Side-chain edits to a helical minibinder against a DnaB-like helicase N-terminal domain

The starting design was a 67-residue minibinder of two helices joined by a loop, both lying against the DnaB-like helicase N-terminal domain-containing protein from Amycolatopsis. All structures and binding effects described here were computed, and none was measured.

Target sequence: MDSALLNPEHQFLGCLMQLPIDPVRRALTGMRPSDLADPAASFVLHLAIRAVAAAQPPTPVVLFEHAHELAARPRCSRLREIALWIANVYEVAPLAPEQHVLYLKAAVLKVAWRRAVAEYAQRLLQAVTESPSHDLRALADDTEALDELWARYEAARQQHCVVPRPEVAA

Starting binder sequence: QSLFELYRLVRLTRLVRLFAMLLSFARRYYEFLREDGEDDGDADEEVEEFLDELFDLFLERLRRFLR

Predicted complex (target, then binder):
Amino acid sequence: MDSALLNPEHQFLGCLMQLPIDPVRRALTGMRPSDLADPAASFVLHLAIRAVAAAQPPTPVVLFEHAHELAARPRCSRLREIALWIANVYEVAPLAPEQHVLYLKAAVLKVAWRRAVAEYAQRLLQAVTESPSHDLRALADDTEALDELWARYEAARQQHCVVPRPEVAA
Amino acid sequence: QSLFELYRLVRLTRLVRLFAMLLSFARRYYEFLREDGEDDGDADEEVEEFLDELFDLFLERLRRFLR
């Protein structure tokens, strides 16, 4: 089995490319391009956000249109590369995007949070040996970005685990 | 029987959609080049190279489907 095809960032974007705009808007809530580790995936997420802002579902052709709008030159090999990247991701995307997209969202944010924690831990270790005590104290208190990312992950988890819609207003 | 046939239909449908999408990419790329001032001959050459890349991708996926 090709483990590269199980990349949750790619699988998440593949779901977005198959969904109508309302499920895409719900899936994009709380997502940012900086949450993704793969630069091509981060860029395509940015394209999807642009597409939704323009009231367009982020189909492969719509994403390609937005990539062209952002390109510095038309004969850029990166424009052809991103088209091939989009086609590859679309072809191997989950077959039931409605059933997978929110769980993949949570998976992407969990990995992003773990990565951010690891980076913060490295900054702390470096500061212990290289920084004055007041700078280390400030860094040790500087957890707002991690807390915000965790909150977005928790919201995505709850989105994925939605209980049946309440039918009764009373 | 019917579950395997449904799965093959979904895969075939996806392959047909892939082909249509790749043709759309090639057409849009040609139009991008023209919008940006390339003459028709230069645009034709760029699109031909892109089409080769797209067909290689499609043929690889077609081979997988036929297995």

The first helix supplied most of the nonpolar contact. Its F25, Y29 and F32, joined by F50 from the second helix, surrounded target F64, while L18 and M21 lay near target A87. At one end of the interface, binder R14 hydrogen-bonded to target Q18 and to the backbone of target E91, A93 and P94. Toward the other, acidic binder residues paired with target R75 and R80. Each mutant was built on the best design so far, called the template. Residues below belong to the binder unless marked as the target's.

With Y29V, F50Y and R61N in place, the target was predicted to be engaged far worse than by the template. Y29 and F50 had both rested against target F64 and R80, and R61 had bonded to target N88 and E91. The mutant could not be placed reliably, so the damage could not be traced to any one edit.

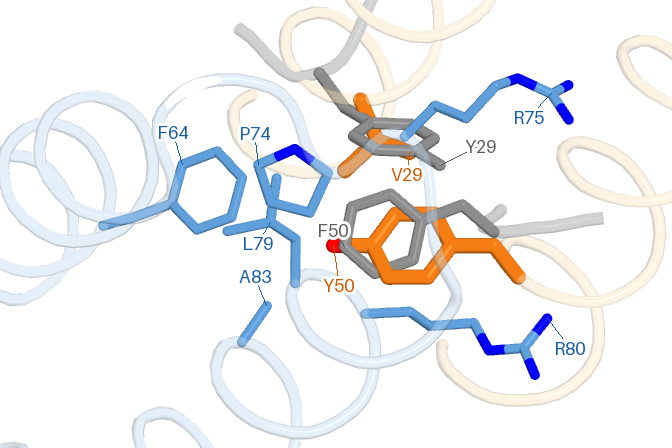
F50Y and Y29V near target F64, L79, R80 and A83, with old side chains in gray, new ones in orange and target residues in blue. Only one of the repeated predictions is pictured each time, with dashes for its possible hydrogen bonds; some don't hold up in repeat predictions, and the text doesn't count them.

In terms of predicted binding, Y29H with E53D was a step backward. The smaller histidine kept target F64 and hydrogen-bonded to target H68, but gave up target L79 and R80, while F32 slipped off target F64 and E65. D53 retained the glutamate's salt bridge to target R80, making disturbed aromatic packing the likelier cause.

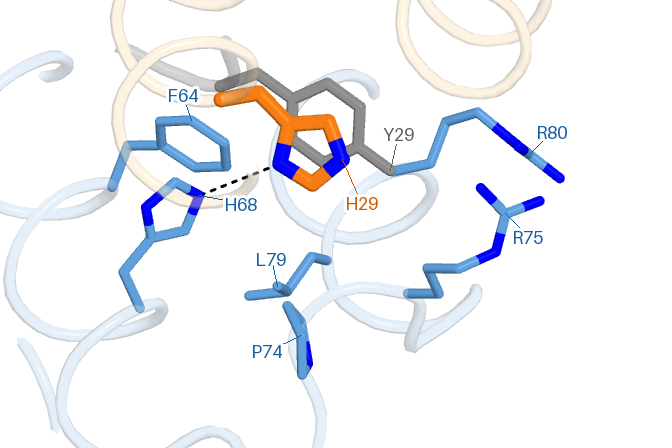
Y29H among target F64, H68, L79 and R80.

With F25V, the modeled association seemed to deteriorate. The phenylalanine had spanned target P60, V61, F64 and A83, whereas valine reached only target F64, and Y29 and L33 lost contacts too. This lone edit suggested that the hydrophobic patch needs a large side chain to cover it.

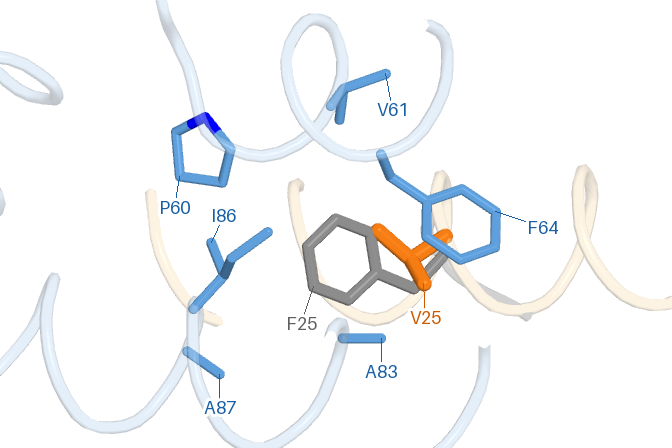
F25V beside target P60, V61, F64 and A83.

The modeled complex suggested that L23A and F32W together tightened binding, and this mutant became the template. Position 23 made no lasting contact with the target in either form. The broader tryptophan ring kept target F64, E65 and H68 and added target L79, a plausible source of the gain, although an indirect effect of the helix-favoring alanine could not be excluded.

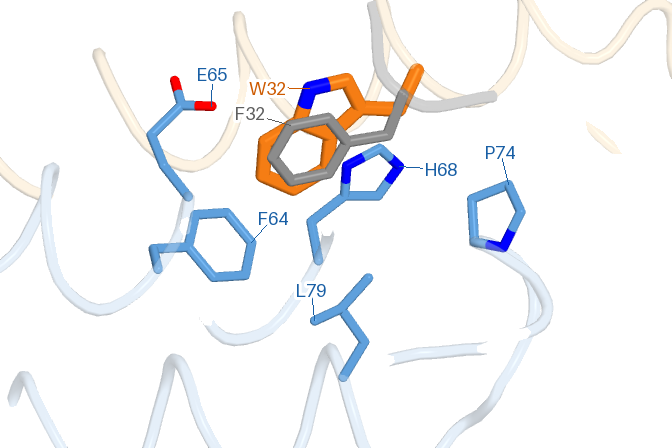
F32W beside target F64, E65, H68 and L79.

Set against this template, the F50G and E53D mutant was computed to bind far more weakly. D53 again preserved its contacts, but glycine only grazed target R80, where phenylalanine had packed against target F64, R80 and A83. Removing the ring probably left a cavity, and glycine also tends to destabilize helices.

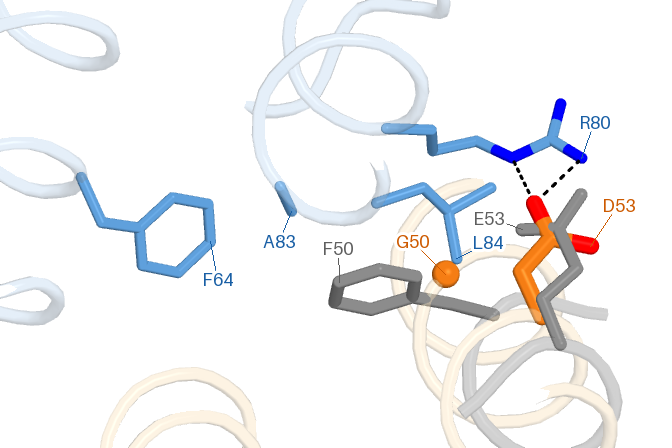
E53D and F50G near target F64, R80, A83 and L84.

With R28Q and D42E in place, the target was predicted to be engaged about as well as by the template, which was retained. Glutamine exchanged the salt bridge to target E65 for packing on target F64, and E42 maintained the aspartate's pairing with target R75.

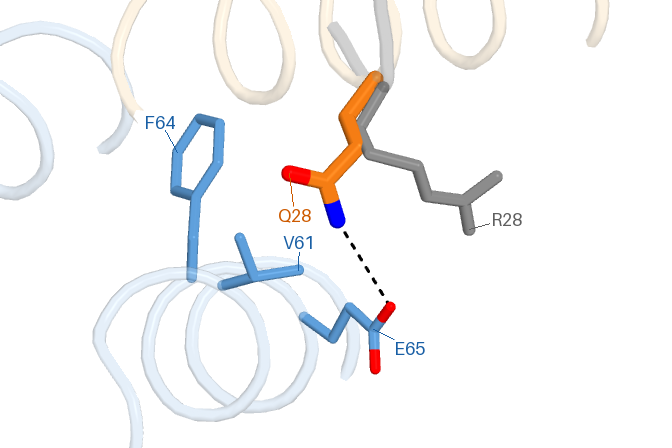
R28Q near target V61, F64 and E65.

For predicted binding, the combination of L18E, R28S and E46M was a large step backward. E18 brought a negative charge against target A87 and the acidic target E91, which was probably unfavorable. S28 and M46 gave up salt bridges to target E65 and R80 respectively, and W32 lost target F64 and E65. Any of these changes could have contributed.

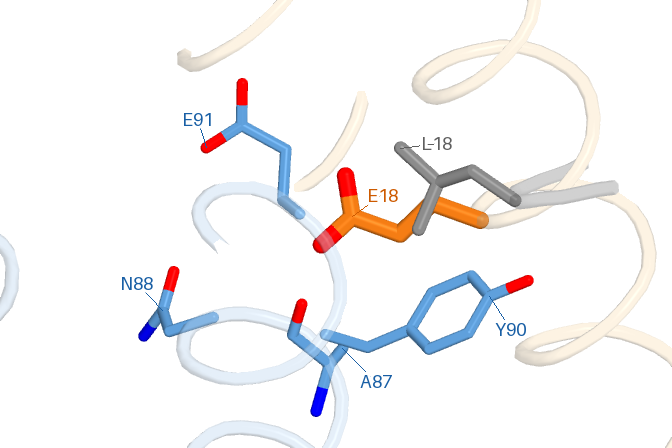
L18E beside target A87, Y90 and E91.

With M21I, the computed association seemed to improve, and the edit was carried forward. Isoleucine stayed on target P60 and Y90 but no longer touched target A87, so the contacts did not explain the gain. A branched side chain, less flexible than methionine, may have lost less freedom on binding.

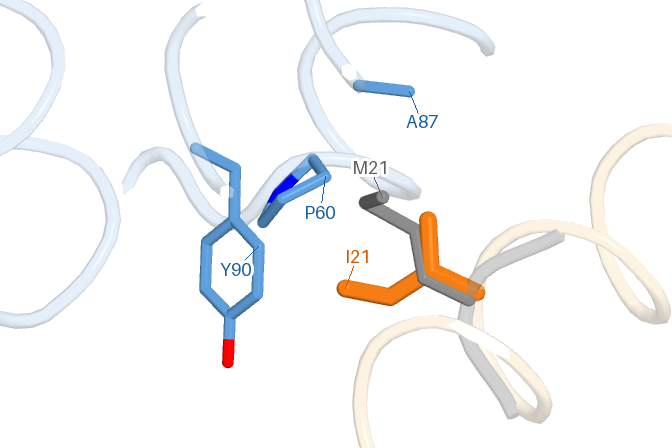
M21I beside target P60, A87 and Y90.

The model suggested that Y29W with D36W greatly loosened binding. In this template the tyrosine hydrogen-bonded to the backbone of target P74. Tryptophan lost that bond, though it packed on target L79 and R80, and W36 spread from target P74 onto target H68 and R73. F50 meanwhile lost target F64, so the added bulk may have displaced existing packing.

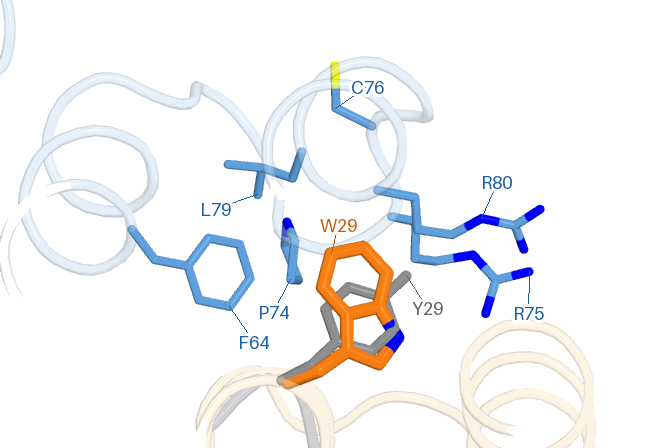
Y29W near target F64, P74, L79 and R80.

Compared with the template, the F25V and D36Y mutant was expected to bind far more weakly. Valine once more touched only target F64, and Y36 failed to keep the aspartate's contact with target P74. W32 also lost target F64 and E65. F25V had already been unfavorable alone, although the tyrosine may have added to the cost.

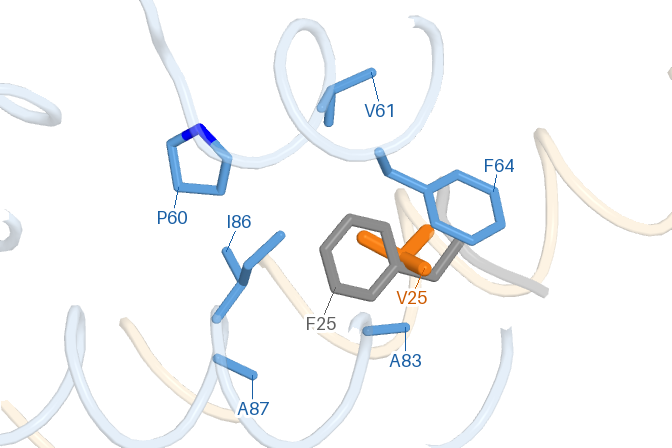
F25V facing target P60, V61, F64 and A83.

With R28Q alone, the target was engaged about as well in the model as by the template, and the edit was not kept. Glutamine again traded the salt bridge to target E65 for contact with target F64. The ion pair therefore appeared dispensable, at least when some packing replaced it.

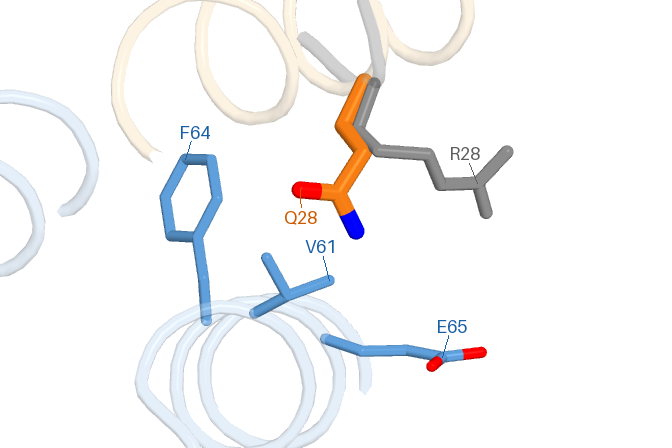
R28Q beside target F64 and E65.

In predicted binding, L18I with E38T was a setback. Isoleucine kept target E91 and added target Y90, while threonine still touched target R75 but could not form the glutamate's salt bridge. The lost charge pair was one possible cause, and the poorer helix propensity of isoleucine another.

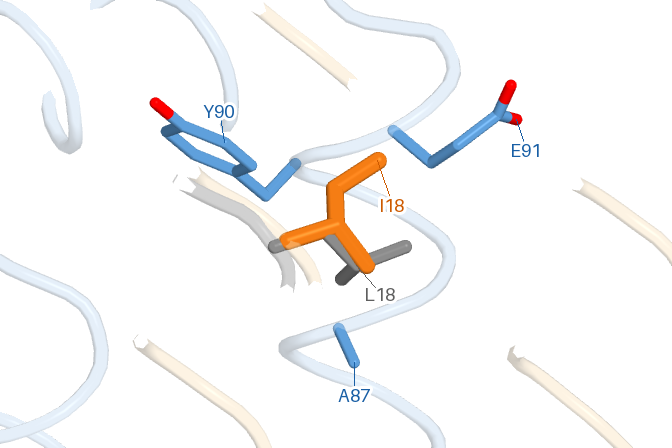
L18I near target A87, Y90 and E91.

With D36N, the modeled association seemed to hold, and the template was unchanged. Asparagine only brushed target P74, against which aspartate had packed, and nearby contacts shifted with little net effect. A negative charge seemed unnecessary at this position.

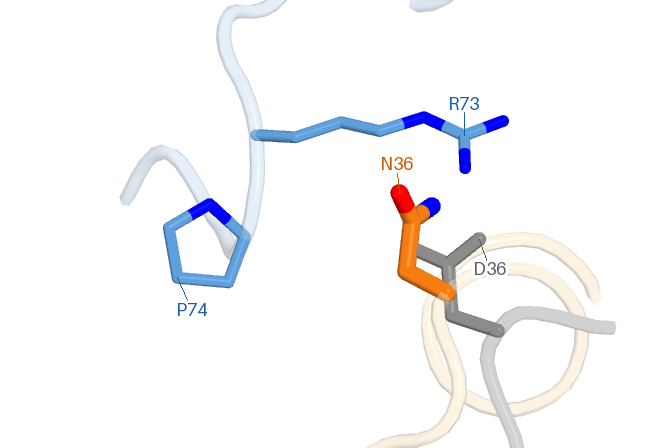
D36N near target R73 and P74.

The prediction for R14K with I21F was a severe loosening of binding, with no dependable placement of the binder. R14 had bonded to target Q18 and the backbone of target E91 and A93, a network that lysine's single amino group could hardly match. Phenylalanine may equally have crowded target P60 and Y90, where isoleucine had sat.

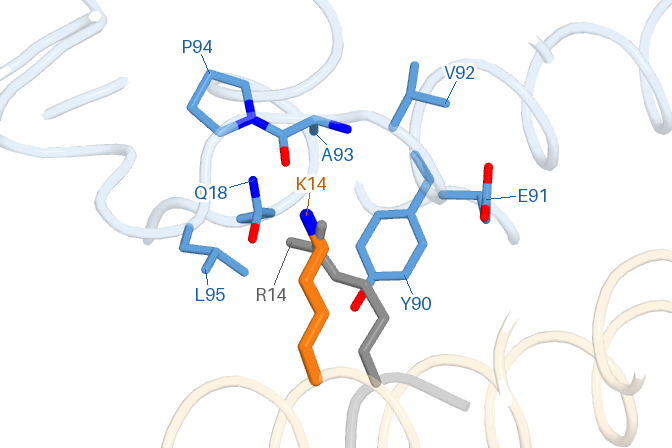
R14K near target Q18, E91, A93 and L95.

Relative to the template, the R14L, D36V and F50Y mutant was computed to bind far more weakly, and its position on the target was uncertain. Leucine could supply none of the arginine's side-chain hydrogen bonds, valine replaced the aspartate on target P74, and tyrosine added a hydroxyl to the ring that had packed on target F64, R80 and A83. Their separate costs remained unknown.

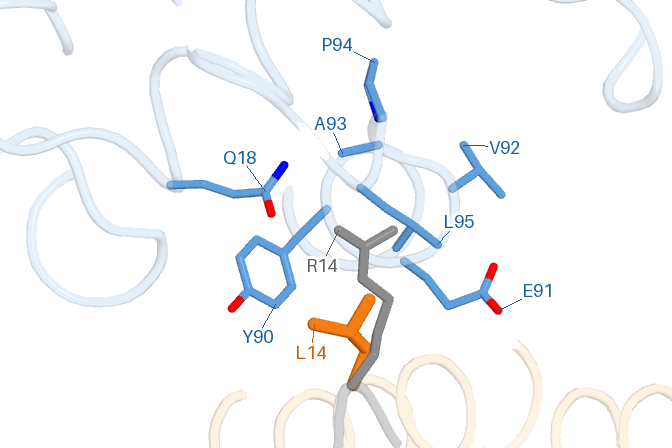
R14L near target Q18, E91, A93 and L95.

With V10E, R11K and R61K in place, the target was predicted to be engaged better, and all were carried forward. E10 largely withdrew from target L95, but K11 packed there and formed a salt bridge with target E91, whereas R11 had made no stable contact. K61 kept the arginine's bonds to target N88 and E91, and L18 gained target A87 and Y90. Flanking the glutamate with lysines may have helped, though no edit was tested alone.

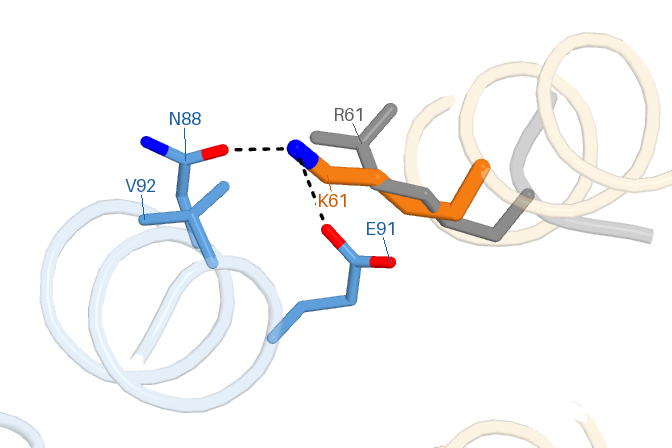
R61K beside target N88, E91 and V92.

In terms of predicted binding, E10T with W32F was neither a gain nor a loss, and neither edit was adopted. Threonine restored packing on target L95. Phenylalanine lost target L79, while R28 and Y29 picked up target F64. Either these changes offset one another, or tryptophan mattered less than its earlier introduction had suggested.

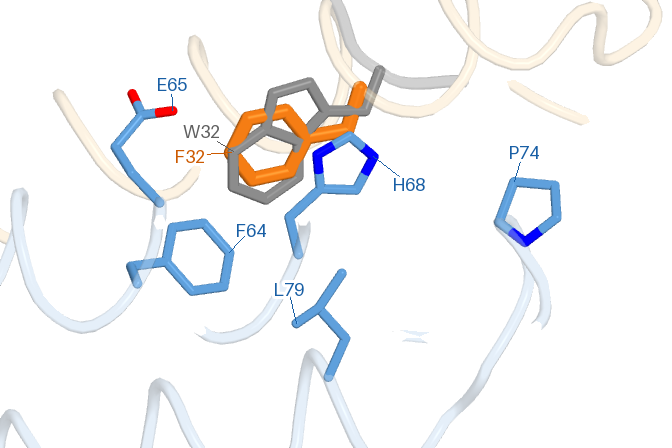
W32F beside target F64, E65, H68 and L79.

With L18G and K61R, the modeled association seemed to deteriorate sharply. Arginine made the same contacts as lysine, but glycine abandoned target A87, Y90 and E91, and K11 lost its salt bridge to target E91. The missing leucine was the more probable cause, since it had apparently supported both the helix and its neighbors' contacts.

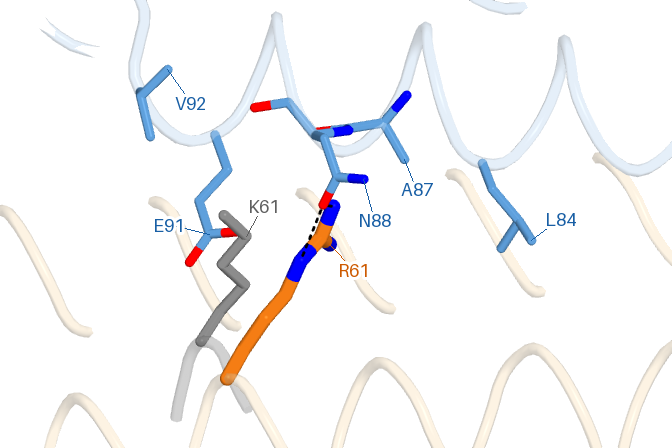
K61R near target A87, N88 and E91.

The best design overall thus carried V10E, R11K, M21I, L23A, F32W and R61K. It was predicted to bind far better than the starting design, with a confidently modeled interface.

Final binder sequence: QSLFELYRLEKLTRLVRLFAILASFARRYYEWLREDGEDDGDADEEVEEFLDELFDLFLEKLRRFLR

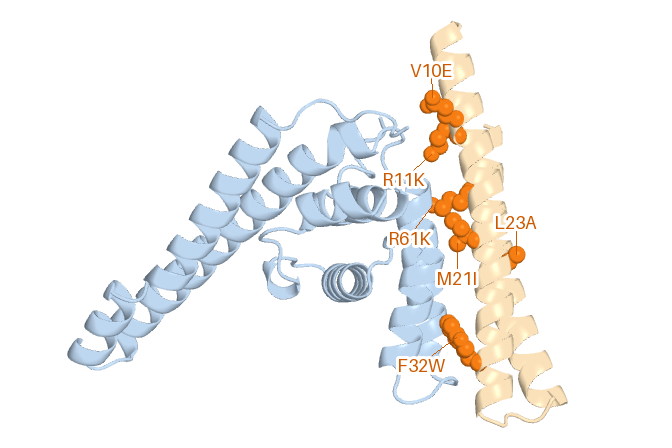
The final complex, with the target in pale blue, the binder in pale orange and side chains that differ from the start as orange spheres.

For this target, the predictions favored a hydrophobic center with charged groups around it. Target F64 and its neighbors were best covered by phenylalanine at binder positions 25 and 50, tyrosine at 29, and tryptophan or phenylalanine at 32. Isoleucine at 21 and leucine at 18 continued this surface across target P60, A87 and Y90. The evidence was most direct at positions 21 and 25, where edits were tested alone.

At the edges, the favored design kept R14 for its hydrogen bonds to target Q18 and the backbone around target A93, placed lysines at 11 and 61 beside target E91, and offered E38 to target R75 and E46, E49 and E53 to target R80. Positions 28 and 36 tolerated neutral amides. The predictions argued against shrinking F25 and, from combined edits only, against replacing R14, Y29 or F50, putting glycine or an acid at 18, or placing large hydrophobic groups at 36.